Q: The target is 7,8-dihydroneopterin aldolase from Commensalibacter: MNFSLVWSGHYDIPLRRIFIRDLILMARIGVYDFEQENTQRIQLNISIGIPEEKGVGPDILSRTVSYADIVDDVKDTVLQTHFHLVETLAETLADRILKDKRIQVVRVMIEKLDIIPETAGVGVEIERWNR

The starting minibinder is: GLEIDASAYPNFTPEDQAVLDELNRALPLMSPEARERQLRQAEEAQRRMDPEEFVGYARFNAKMIRYDYREAVASGGGPPRLAR

A: All structures and substitution effects here are inferred from computer predictions, not measured.

Q: How does M64R rate as a change to the binder?

A: Highly beneficial, most likely, and it becomes the incumbent. The starting design has no reliable placement on the target. Now Arg64, in the binder's third helix, rests against target Phe34, Ile115 and Pro117 and hydrogen bonds to the Asp114 backbone. Arginine plausibly fits because it combines a long, greasy stem with hydrogen-bond donors that methionine's side chain lacks.

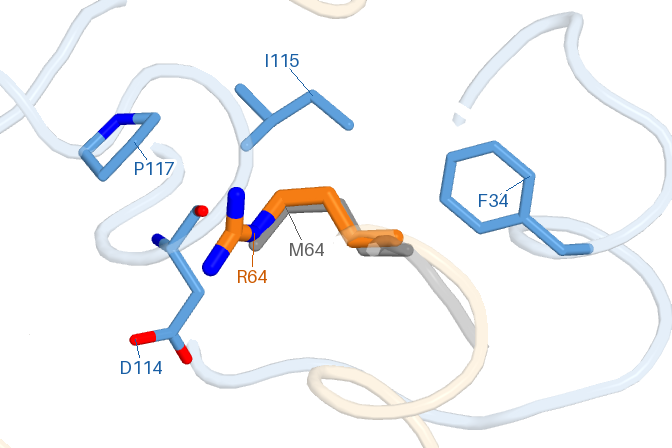
M64R, with the old side chain gray, the new one orange, and target Phe34, Asp114, Ile115 and Pro117 blue. Each close-up shows one of several predicted models, with close polar atoms joined by dashes; the text goes by what most predictions agree on, which may be fewer bonds.

Q: Gain, loss or no change from S7A with R64L?

A: A large predicted loss. The binder no longer docks convincingly. Its Ser7 has no stable contact to lose, so suspicion falls on Leu64, which is hydrophobic but cannot reproduce arginine's hydrogen bond.

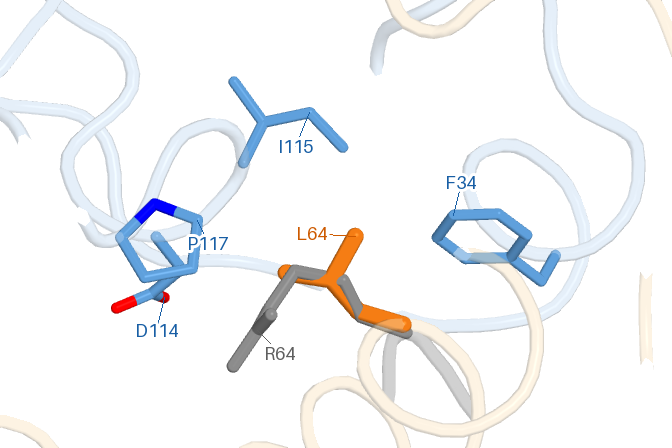
R64L beside target Phe34, Asp114, Ile115 and Pro117.

Q: Consider R59L. Does it raise, lower or preserve binding?

A: It lowers predicted binding. Both residues touch target Asn38 from helix 3, though leucine may suit that polar neighbor less well. Elsewhere, binder Arg37 gains a salt bridge to target Glu118, while binder Arg48 comes close to target Arg41, a potentially repulsive pairing.

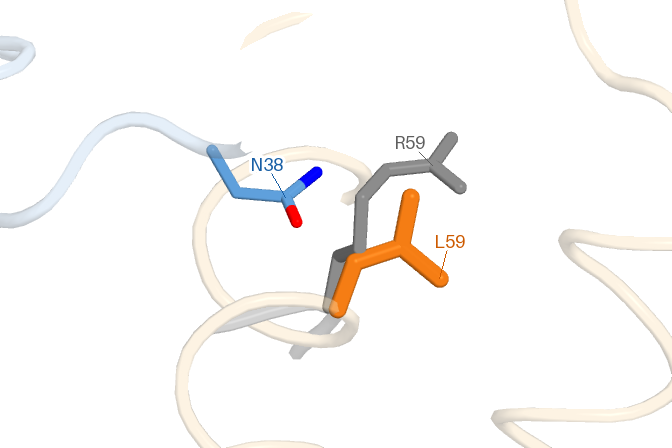
R59L beside target Asn38.

Q: How do M49E and R59E rate together?

A: Very harmful, most likely. In the incumbent, loop residue Met49 lies against target Arg41, and Arg59 against target Asn38. With two glutamates, the binder's placement becomes uncertain. Added negative charge may be unwelcome at this acid-rich site, but neither substitution can be blamed individually.

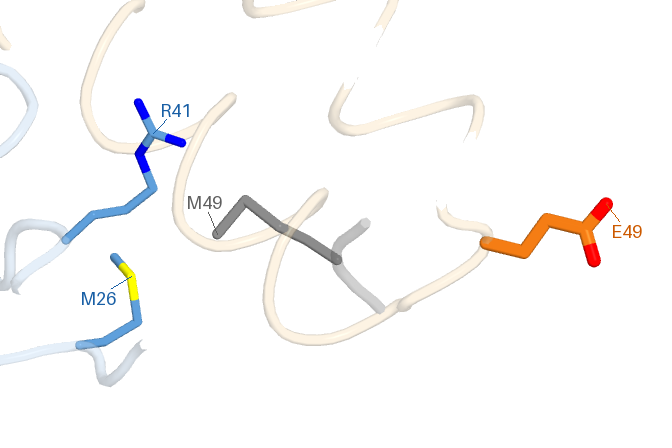
M49E overlaid on the earlier pose, with target Met26 and Arg41.

Q: Gain, loss or no change from Y67H?

A: A predicted gain, so the incumbent now carries M64R and Y67H. Histidine in helix 3 meets target Tyr32 and Phe34, just as tyrosine does. Binder Arg84 gains a salt bridge to target Glu87, while binder Gln41 loses its hydrogen bond to the target's Pro117 backbone. The smaller ring may let the binder settle differently.

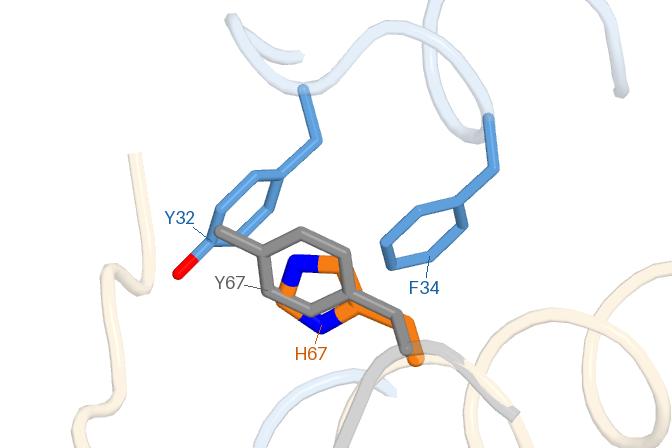
Y67H beside target Tyr32 and Phe34.

Q: Does Q41K raise, lower or preserve binding?

A: It preserves predicted binding, and the incumbent stays. Gln41 in helix 2 has no lasting contact, whereas lysine reaches the backbone of target Pro117 and Thr119 to form hydrogen bonds. Binder Arg48 and Glu53 meanwhile lose their packing with target Ile24 and Met26, perhaps offsetting the benefit.

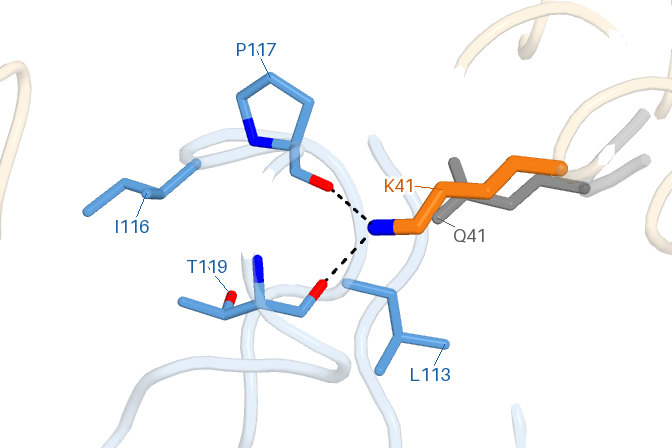
Q41K beside target Leu113, Ile116, Pro117 and Thr119.

Q: How does L82W rate?

A: Harmful, most likely. Leu82, in the binder's tail, hydrogen bonds through its backbone to target Tyr32. Tryptophan instead lies against target Pro117 and Glu118, and binder Arg84 loses its salt bridge. The bulky ring seems to draw the tail into a less favorable position.

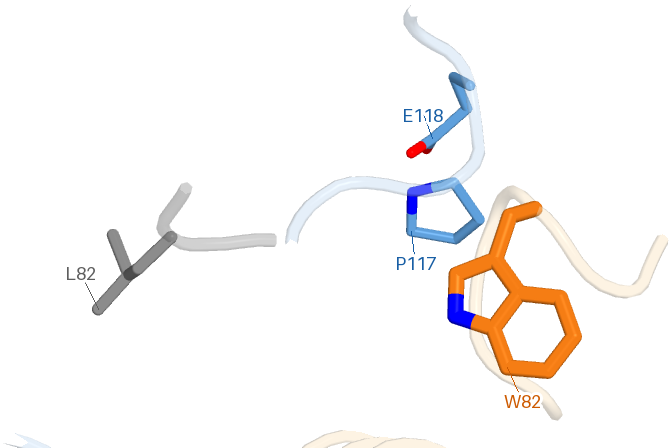
L82W near target Pro117 and Glu118, with the old binder overlaid on the new pose.

Q: Gain, loss or no change from R48Q?

A: No real change is predicted, and it is not kept. Arg48 in helix 2 leans on target Ile24, which glutamine only grazes. Neither that packing nor the positive charge appears essential.

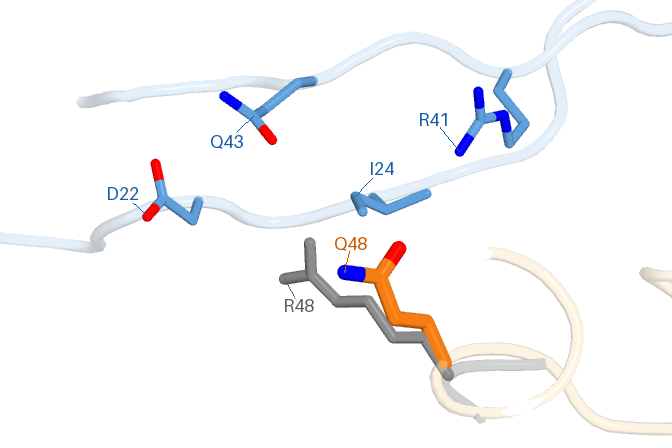
R48Q beside target Asp22, Ile24, Arg41 and Gln43.

Q: Consider F60A with R64V. What happens to binding?

A: It drops sharply in the prediction, leaving no dependable binding mode. Binder Phe60 in helix 3 normally nestles among target Phe34, Glu35, Gln40, Asp114 and Ile115. Alanine cannot fill that space, and valine lacks the reach and donors of Arg64. Either loss could be responsible.

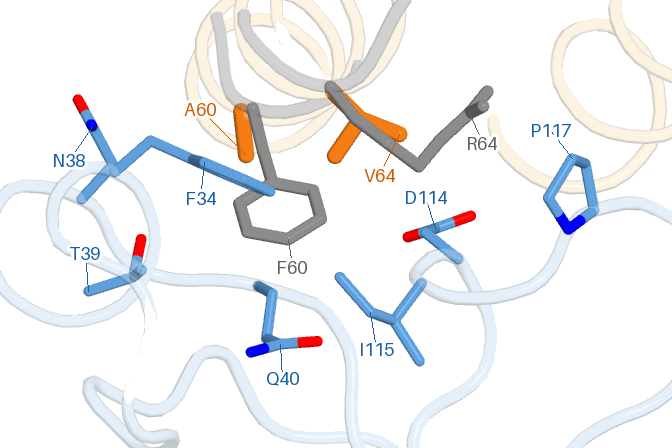
F60A and R64V overlaid on the earlier pose, with target Phe34, Gln40, Asp114, Ile115 and Pro117.

Q: How does L82F rate?

A: Neutral, most likely, so leucine stays. The binder trades a backbone hydrogen bond to target Tyr32 for packing against target Ile116. The tail apparently accommodates this ring more easily than the larger tryptophan.

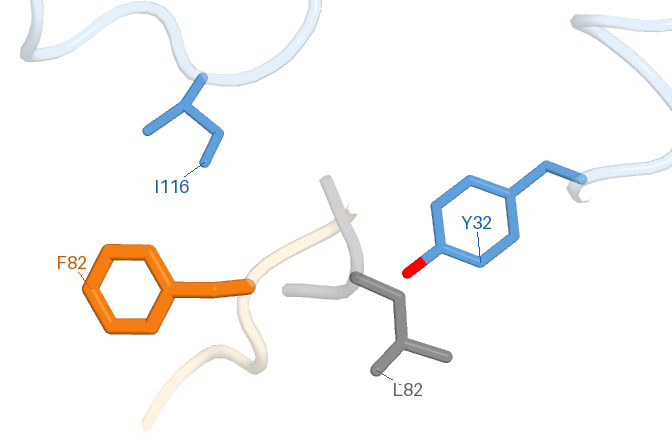
L82F beside target Tyr32 and Ile116.

Q: Gain, loss or no change from R48Q with K63G?

A: A large predicted loss. Gln48 lets go of target Ile24, but R48Q alone is neutral, which points to K63G. Binder Lys63 lies against target Phe34 and Asn38, whereas glycine only brushes Phe34. Glycine may also loosen helix 3, where Asn61 loses contact with target Asp114.

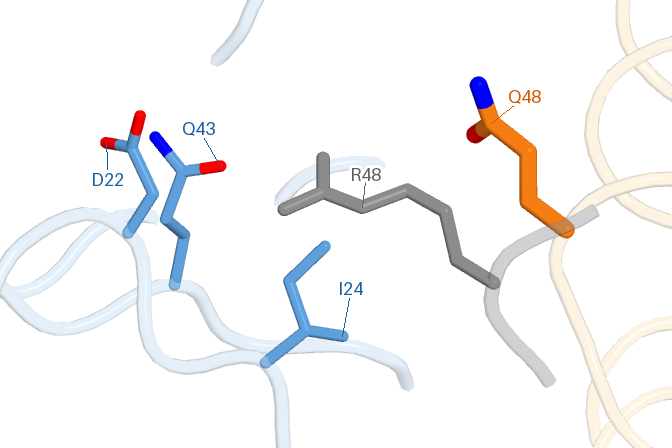
R48Q beside target Asp22, Ile24 and Gln43.

Q: Does M49L raise, lower or preserve binding?

A: It preserves modelled binding, leaving the incumbent in place. Leucine offers target Met26 and Arg41 a hydrophobic surface much like methionine's. Binder Ala45 gains contact with target Arg41, while binder Phe60 parts from target Ile115 and the tail's salt bridge disappears.

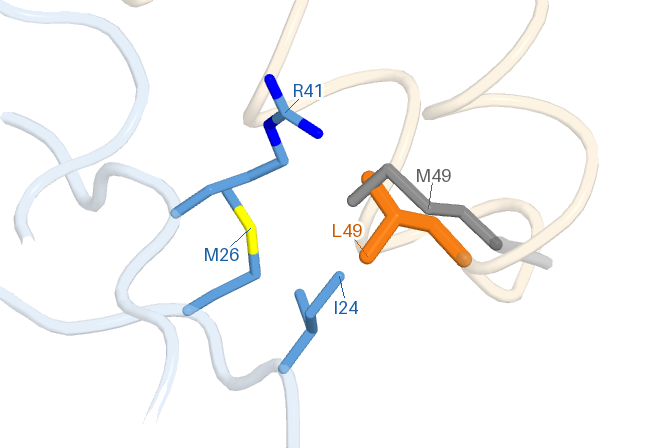
M49L beside target Ile24, Met26 and Arg41.

Q: How do F60Q and R81L rate together?

A: Very harmful, most likely. No convincing docked arrangement remains. Arg81 in the binder's tail only skims target Tyr32, Ile115 and Pro117, so the likelier cause is replacing the well-packed Phe60 ring with a polar amide, though this round does not isolate it.

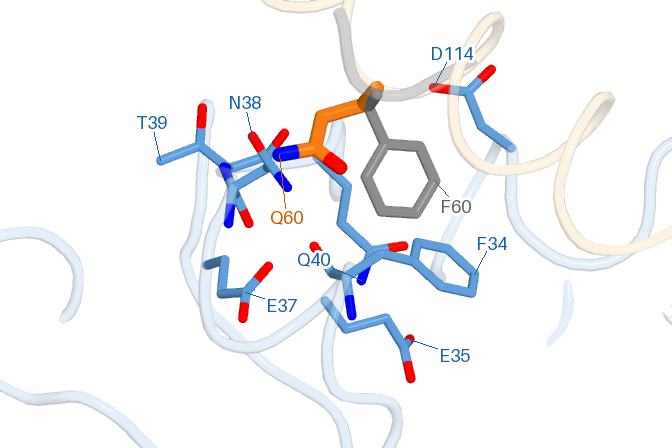
F60Q overlaid on the earlier pose, with target Phe34, Glu35, Gln40 and Asp114.

Q: Gain, loss or no change from R64S with H67M?

A: A large predicted loss, although much of the interface survives. Binder Met67 still meets target Tyr32 and Phe34. Ser64 retains target Phe34, Ile115 and the Asp114 backbone bond, but misses Pro117. Other contacts shift both ways. The hydrogen bond may be insufficient without arginine's length, or the histidine ring may matter.

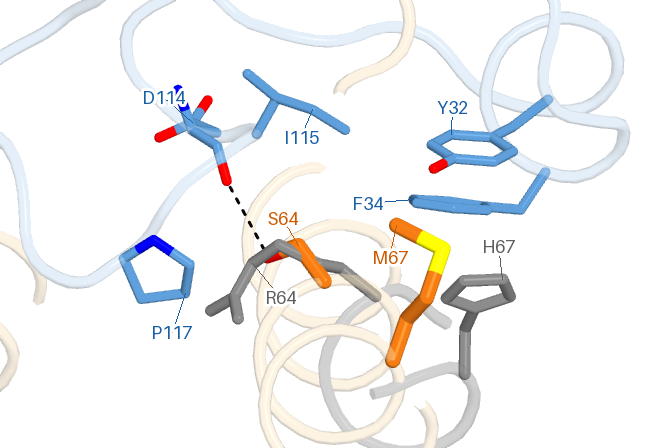
R64S and H67M beside target Tyr32, Phe34, Asp114, Ile115 and Pro117.

Q: Consider R48T with R81V. Is binding raised, lowered or preserved?

A: Preserved, by prediction, and neither is kept. Both shorter side chains lack steady contact with the target, suggesting these arginines are peripheral. Binder Arg84 also loses its salt bridge, so that loss alone probably does not explain the L82W result.

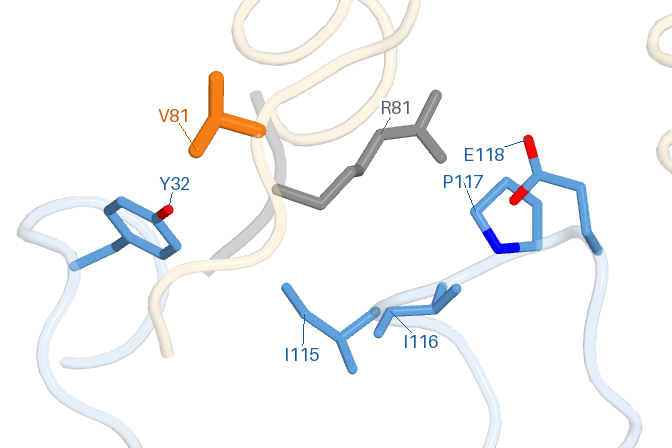
R81V beside target Tyr32, Ile115, Ile116, Pro117 and Glu118.

Q: How does G56A rate?

A: Neutral, most likely, and glycine stays. Either residue in helix 3 makes only glancing contact with target Met26 and Thr39. Alanine generally favors helices, but here the extra methyl group brings no evident advantage.

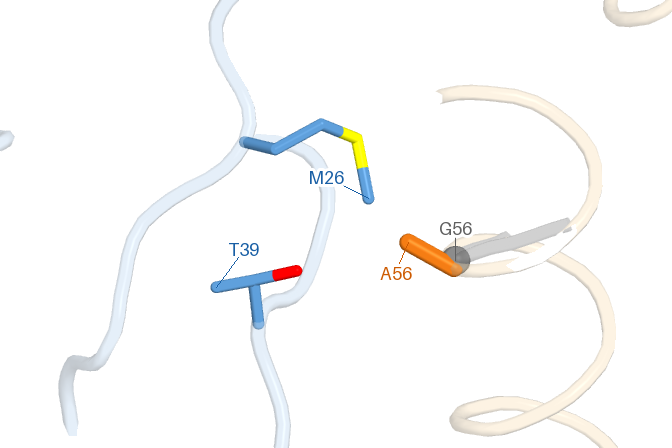
G56A beside target Met26 and Thr39.

Q: Gain, loss or no change from D68E with R84G?

A: A large predicted loss. Binder position 68 gives up only a faint contact with target Pro117. Position 84 loses both a backbone hydrogen bond with target Val31 and the Glu87 salt bridge, with glycine's backbone bonding to target Lys112 instead. Since the bridge is dispensable in other rounds, a looser, displaced tail is a plausible cause, but D68E may contribute.

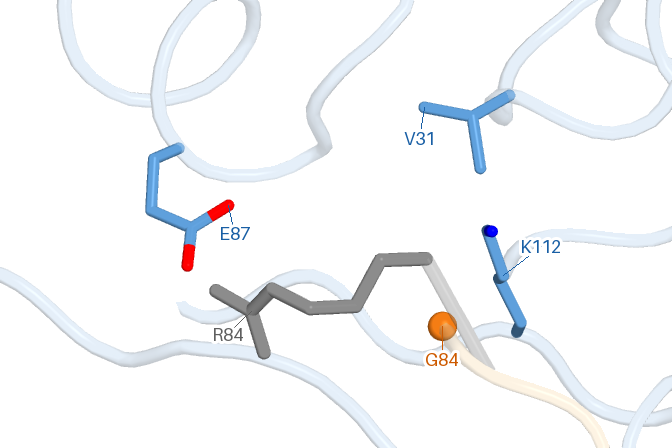
R84G beside target Val31, Glu87 and Lys112.

Q: Does E53A raise, lower or preserve binding?

A: It is expected to preserve it, and the incumbent stands. Glu53 in helix 3 rests on target Met26, which alanine hardly reaches. Binder Arg48 and Lys63 also slip away from target Ile24 and Asn38, so these contacts seem to contribute little.

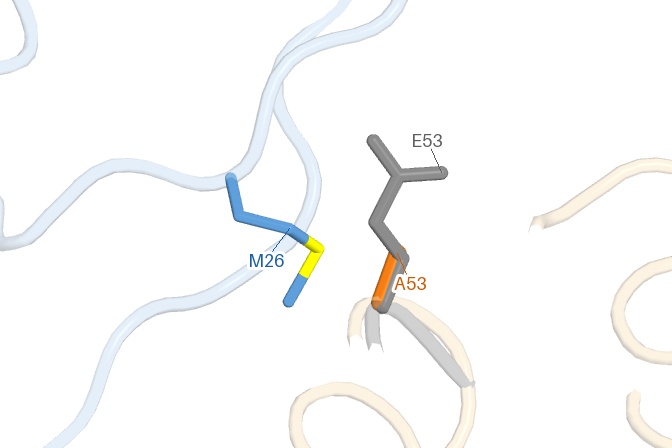
E53A beside target Met26.

Q: How do Q41K and M49L rate together?

A: Beneficial, most likely, and both join the incumbent. Binder Lys41 hydrogen bonds to the backbone of target Pro117 and Thr119, where glutamine has no steady hold. Leu49 keeps methionine's contacts with target Met26 and Arg41, and binder Ala45 also meets Arg41, although Phe60 leaves target Ile115.

Each substitution is neutral alone. Together they retain the peripheral packing lost with Q41K and the salt bridge lost with M49L. Small effects may add up, but the contacts do not fully explain the gain.

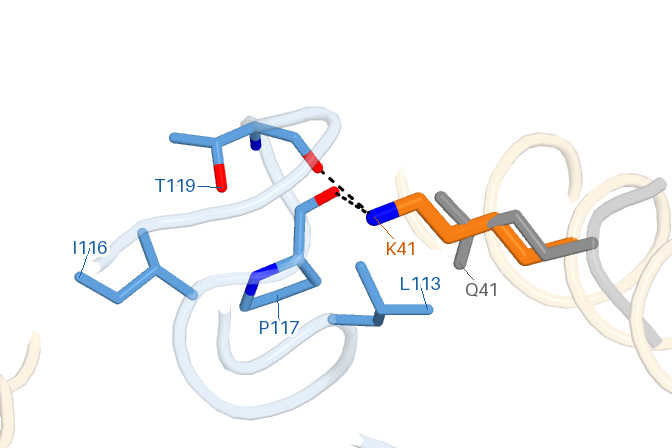
Q41K beside target Leu113, Ile116, Pro117 and Thr119.

Q: Which design is best overall?

A: The one carrying Q41K, M49L, M64R and Y67H, which ranks far above the start and has a confidently predicted interface: GLEIDASAYPNFTPEDQAVLDELNRALPLMSPEARERQLRKAEEAQRRLDPEEFVGYARFNAKRIRHDYREAVASGGGPPRLAR

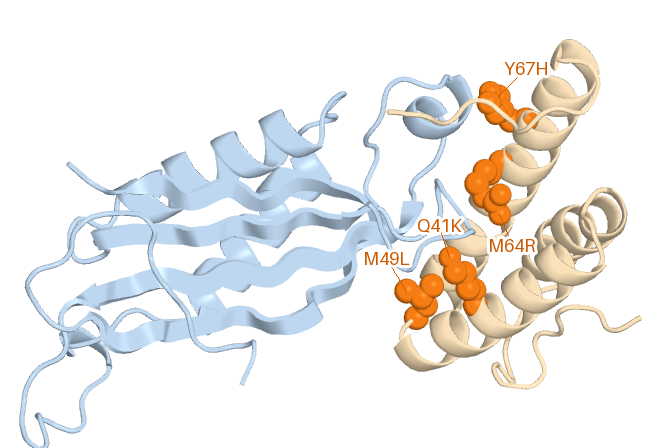
The final complex, with the target pale blue, the binder pale orange, and side chains that differ from the start as orange spheres.

Q: What does this target want from a binder?

A: The predictions favor a helix that surrounds target Phe34 and reaches the loop from Asp114 to Pro117. On the binder, that means arginine at 64 for packing and a backbone hydrogen bond, a long side chain such as lysine at 63, histidine over tyrosine at 67, and arginine over leucine at 59. Phenylalanine at 60 also looks central, though that evidence comes from paired substitutions.

Around this core, they favor Lys41 together with Leu49, and a tail whose backbone lies along target Tyr32. Binder positions 48, 53, 56 and 81 appear more forgiving.

They disfavor tryptophan at 82 and the combinations that shorten 64, remove the ring at 60, put glycine at 63 or 84, or place glutamates at both 49 and 59.